A lone cysteine, set beside a proline in a loop leading into a β-strand, marks this binding site on the universal stress protein from Micrococcaceae. All structures and binding effects described here came from computation, not experiment.

Target sequence: MDAVKPVVVGVDGSEASLHALREGARMARLTEAPLTVVTAWQWPMLVVPEILADRAWSPHEEAERLAADAVRKALGEETPPGTTVVAREGPAALVLTRMSREASMLVVGSRGRGGFAGLVLGSVSSAVGGHARCPVLITHHSGHEAAQES

Starting minibinder, 90 residues: NSVFLFLPGEGEASEEVYRSLGDDPEEAELLRGRFVVHIRPARPGDRNRYILDYRDAQGRLQRKEVTLAQLLRLMFLSPAEFLRRIAAIQ

Predicted complex (target, then binder):
Amino acid sequence: MDAVKPVVVGVDGSEASLHALREGARMARLTEAPLTVVTAWQWPMLVVPEILADRAWSPHEEAERLAADAVRKALGEETPPGTTVVAREGPAALVLTRMSREASMLVVGSRGRGGFAGLVLGSVSSAVGGHARCPVLITHHSGHEAAQES
Amino acid sequence: NSVFLFLPGEGEASEEVYRSLGDDPEEAELLRGRFVVHIRPARPGDRNRYILDYRDAQGRLQRKEVTLAQLLRLMFLSPAEFLRRIAAIQ
């Protein structure tokens, strides 16, 4: 009942999402909250039968790999203990809005001046437009330089 | 190094917050009807002191310098509680 809700970071493998992940990990450490890293996935609309017949291929597993790679690239050995990496089916905005009910904070990246990198532009509007149940932190980085510090 | 903090609940983004975003109409649309605080380090690379830009309950543009500890206590509040708490910081 009194378990600390995680800081949830949405990632898509872009540099903006890696920056958001570094900031989310910092927030999790400062607030002594768990860190959850999430990526959203959807079944491809036009998947060819040959891919479906390959039972080793899974969009869920690809999403998990993407999120795990993001953690490795952004945090490396500084990954908070107990960090959870999850993949969820659905449009990114919907996934994040649903997870906001059980998060202490959502963290997502921005795509420079007009975009929200790592997630579709409208995802932040949906998350905070009366649907998010927690604070949303939108990180802004100036191009590629922010990704060099670790 | 700056961030935008959206608190759950109703509010209005200040014109100063819009200006901090660079007058992009698409970003202005994202802020409509939302309580948004613009947060930046007090100085480049400062990890302990921050400048917060927001609108108070009367719609007036406000700028406050806070410590990291104060910021962490503010970031998880409703807009009404945020405004009450930050007004007490001198």

The binder's first strand paired with the target strand around V136 and I138, while its third helix lay against target M27, L30, T31 and M105. Each trial was compared with the parent, meaning the best design up to that point.

## Trial 1: position 68

L68->R ranked far worse. In the parent, this third-helix leucine rested against target L30, whereas the variant could not be placed reliably. A charged side chain probably suited that nonpolar contact poorly.

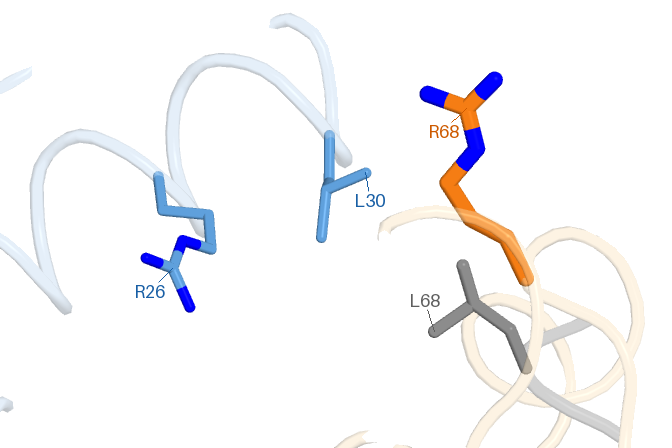
L68->R near target R26 and L30, with the old side chain gray, the new one orange and target residues blue. Throughout, dashed lines are the polar contacts of just the one model drawn; the text counts only contacts that most of the models share.

## Trial 2: position 8

With P8->M, computed binding went down. The proline, just past the first strand, had nestled against target C134 and P135. Methionine left the binding mode uncertain, perhaps because a long, flexible chain could not stand in for the compact ring.

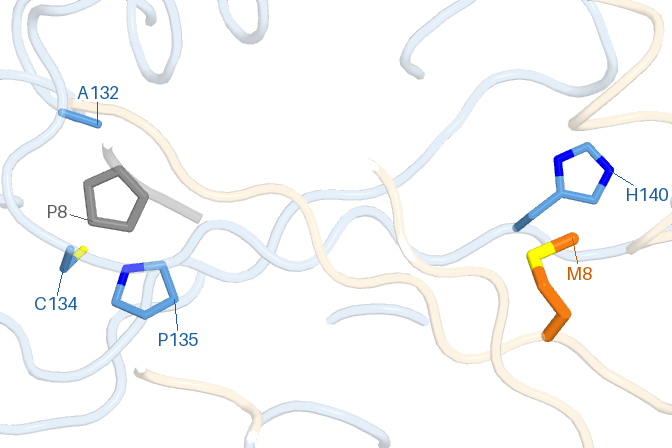
P8->M laid onto the parent's pose, near target C134 and P135.

## Trial 3: position 76

F76->Y ranked worse. This loop phenylalanine had touched target T31, S104 and M105, and no dependable pose emerged for tyrosine. The added hydroxyl may have been costly to bury there.

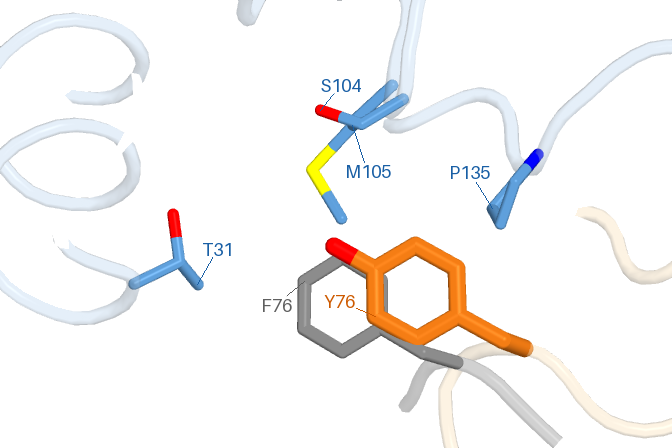
F76->Y with target T31, S104, M105 and P135.

## Trial 4: position 75

M75->Y lowered computed binding. From the third helix, the methionine had met target M27 and M105. The variant's placement was unclear, but a rigid ring plausibly fitted between two methionines less well than a pliable chain.

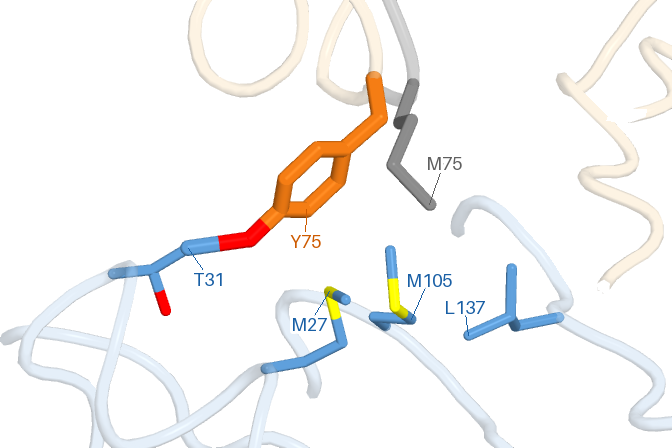
M75->Y with target M27, T31, M105 and L137.

## Trial 5: position 50

Y50->E ranked far better and became the parent. The third-strand tyrosine had hydrogen-bonded to target R26, which glutamate only grazed. Elsewhere, binder R47 gained a salt bridge with target E23 and a backbone hydrogen bond to R26, while binder V3 lost contact with target T139. The benefit may therefore have been indirect.

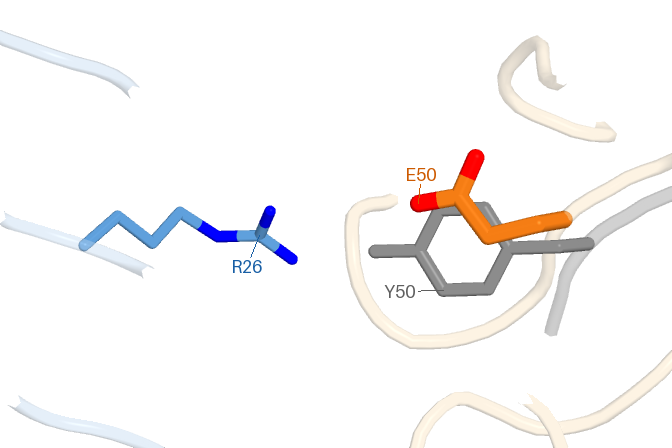
Y50->E beside target R26.

## Trial 6: position 6

F6->R sent computed binding sharply down. Phenylalanine had contacted target G129 and I138 and paired its backbone with V136. Arginine formed a salt bridge with target E23, close to the like-charged R26, and its backbone paired with I138 and H140 instead. Binder F4 took over V136, so the strand had slipped register, possibly to move the charge off a nonpolar patch.

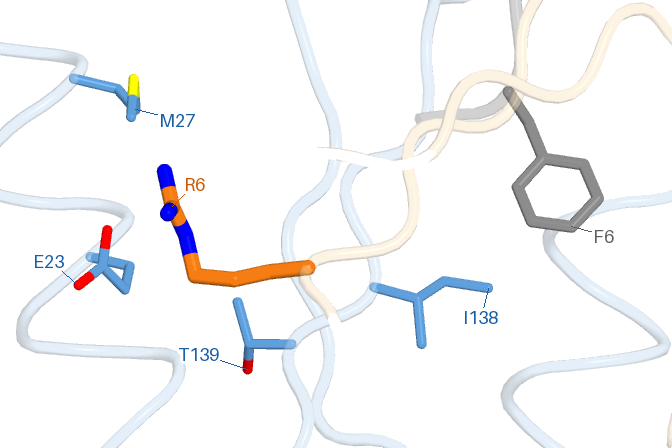
F6->R with the parent laid onto the new pose, near target E23, M27, I138 and T139.

## Trial 7: positions 7 and 47

L7->Y + R47->L ranked far worse. Of these two loop residues, L7 had leaned on target P135, and R47 had engaged target E23 and R26. The variant had no trustworthy pose. Losing the salt bridge or crowding the proline could each have contributed.

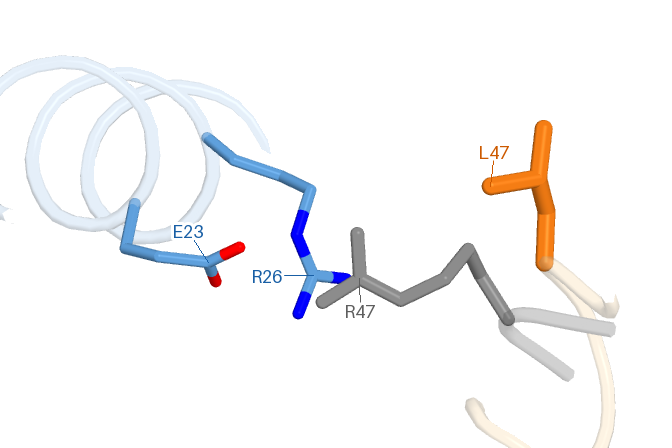
R47->L with target E23 and R26.

## Trial 8: positions 4 and 27

Computed binding fell steeply with F4->R + E27->D. Binder F4 had touched target L119 and paired with the I138 backbone, while E27, on the second helix, only brushed target V120. The complex could not be modelled confidently. Charge in the pairing strand seemed the likelier cause, though neither replacement was tested alone.

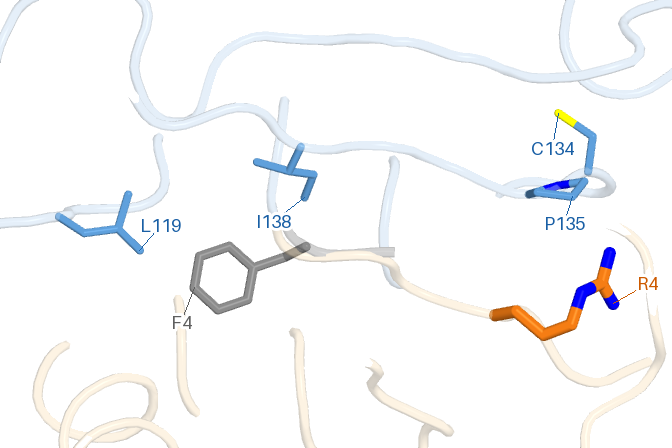
F4->R laid onto the parent's pose, near target L119, C134, P135 and I138.

## Trial 9: position 2

S2->E left the ranking about level, and the parent stayed. Glutamate kept serine's backbone hydrogen bond with target H140 and added some packing against it. Backbone pairing needs no particular side chain, which may explain the tolerance.

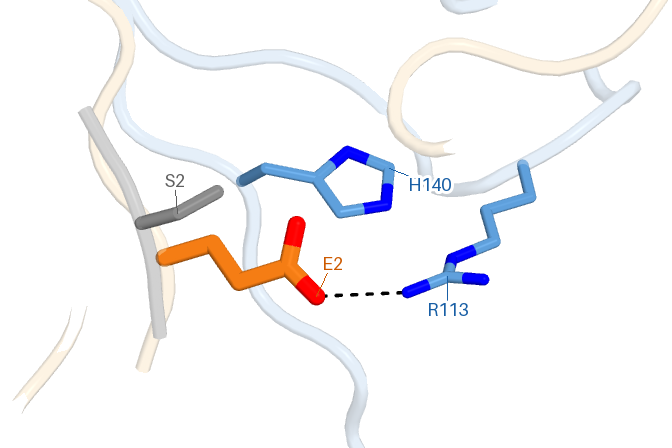
S2->E with target R113 and H140.

## Trial 10: positions 3 and 6

V3->Y + F6->I ranked better, and both replacements were carried forward. Tyrosine lay against target L137 as valine had, and isoleucine preserved the contacts with target G129 and I138 and the backbone bond to V136. These unchanged partners did not explain the gain. Both new residues generally suit β-strands, but neither could be credited separately.

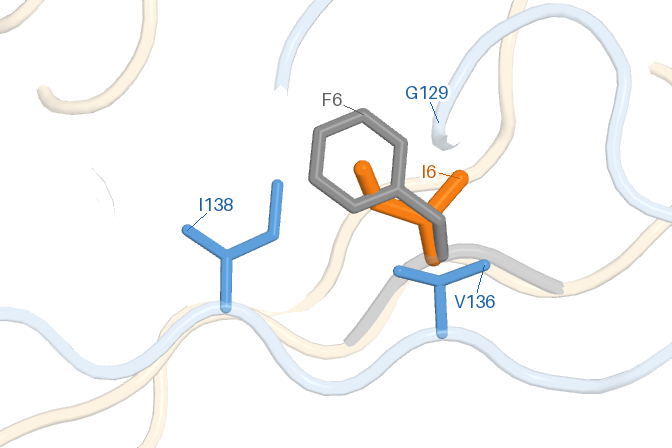
F6->I with target G129, V136 and I138.

## Trial 11: position 31

L31->R made little difference to computed binding and was not kept. The second-helix leucine had touched target G129, whereas arginine found no lasting partner, and binder L30 lost contact with target S126. Those contacts apparently mattered little.

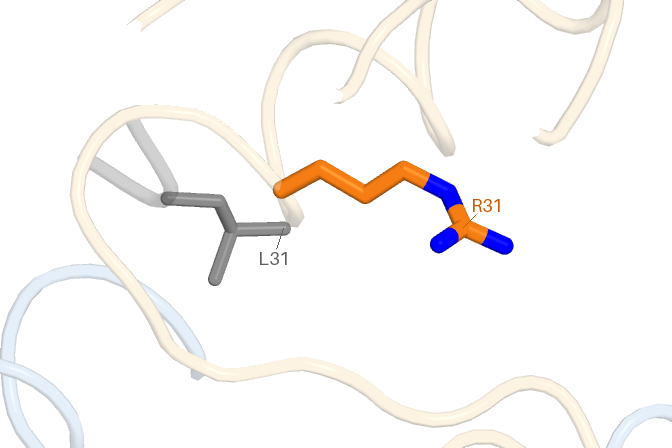
L31->R with the parent laid onto the new pose.

## Trial 12: positions 31 and 34

L31->K + R34->D ranked far worse. Binder L31 had met target G129, and R34 had hydrogen-bonded to the backbone of target G130; the variant found no convincing pose. Since position 31 had tolerated a positive charge, suspicion fell on the aspartate, which is short and cannot donate hydrogen bonds as arginine does.

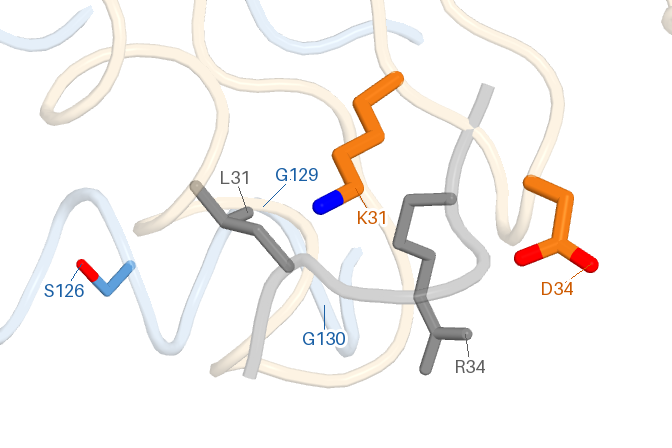
L31->K + R34->D laid onto the parent's pose, near target S126, G129 and G130.

## Trial 13: position 68

Computed binding went down with L68->S. Serine did not maintain leucine's contact with target L30, and binder R47 lost its backbone hydrogen bond to target R26, along with its closeness to that like charge. Together with the arginine result, this suggested that position 68 needed nonpolar bulk.

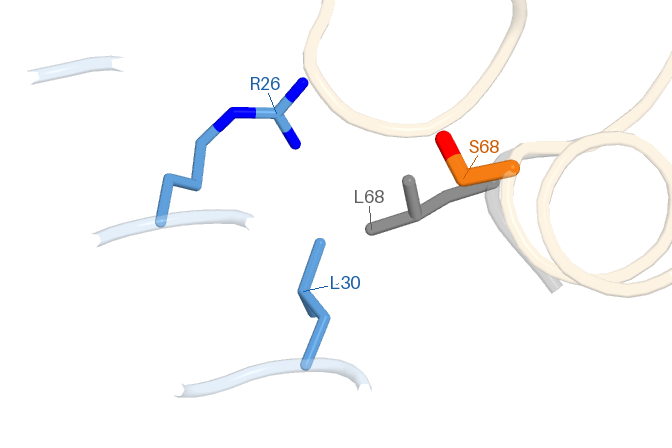
L68->S with target R26 and L30.

## Trial 14: position 50

E50->Y ranked better and gave the next parent. Glutamate had held no steady contact, while the restored tyrosine hydrogen-bonded to target R26. The pose shifted, and binder F76 gained contact with target S104. The opposite replacement had helped in trial 5, so the preference may have depended on the intervening changes at positions 3 and 6, though the contacts did not show how.

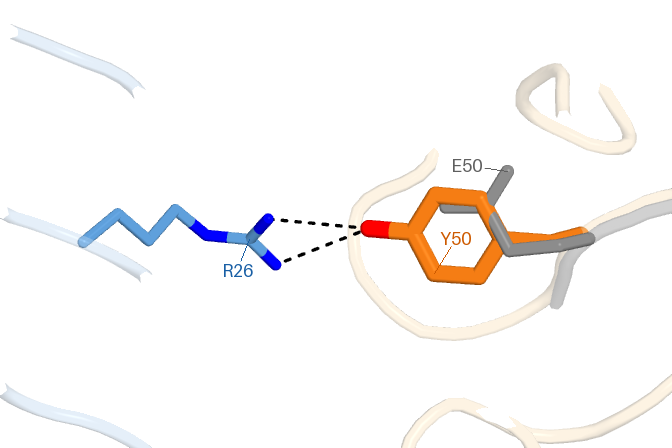
E50->Y beside target R26.

## Trial 15: positions 4 and 23

F4->T + D23->I ranked about the same, leaving the parent in place. Threonine kept the backbone pairing with target I138 and hydrogen-bonded to H140, where phenylalanine had rested. In a binder loop, isoleucine gave up aspartate's faint contact with target R111. As the pose moved, binder E27 and L31 reached target L121 and G129 respectively, and R34 lost its hydrogen bond to G129. Gains and losses may have cancelled.

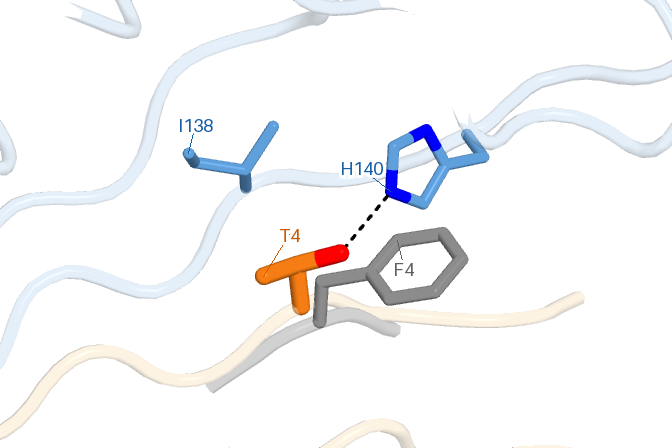
F4->T with target I138 and H140.

## Trial 16: position 23

After D23->E, computed binding was essentially unchanged, and the parent was retained. The pose shifted, and this binder residue traded a glancing contact with target R111 for one with R113, consistent with a peripheral role.

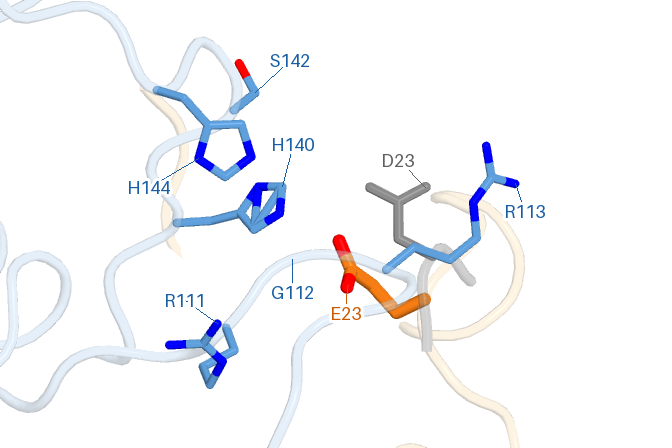
Binder D23->E near target R111, G112, R113 and H140.

## The resulting design

The best design was that of trial 14. It differed from the start only by V3->Y + F6->I, yet ranked far better, with a confidently predicted interface in which Y3 also hydrogen-bonded to target E23.

Final sequence: NSYFLILPGEGEASEEVYRSLGDDPEEAELLRGRFVVHIRPARPGDRNRYILDYRDAQGRLQRKEVTLAQLLRLMFLSPAEFLRRIAAIQ

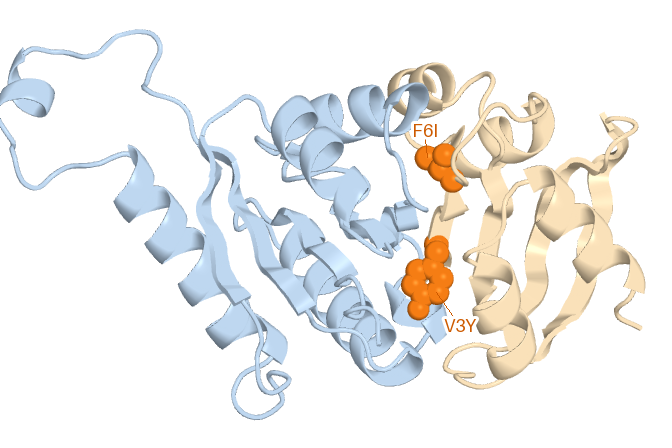
The final complex, with the target pale blue, the binder pale orange and side chains that differ from the start as orange spheres.

The predictions favored a binder strand paired through positions 2, 4 and 6 with target H140, I138 and V136. Tyrosine at 3 together with isoleucine at 6 served best, followed by L7 and P8 against the target's cysteine-proline loop. They also favored leucine at 68, methionine at 75 and phenylalanine at 76 over the patch formed by target M27, L30, T31 and M105, which binder L72 also touched.

Around this core, the preferred designs kept R34 near the target's G129 and G130 backbone and R47 near target R26, while the choice of tyrosine or glutamate at 50 varied with the parent. Binder positions 2, 23 and 31 tolerated change. The predictions argued against arginine at 6 and probably 4, polar residues at 68, tyrosine at 75 or 76, methionine at 8 and, probably, an acid at 34.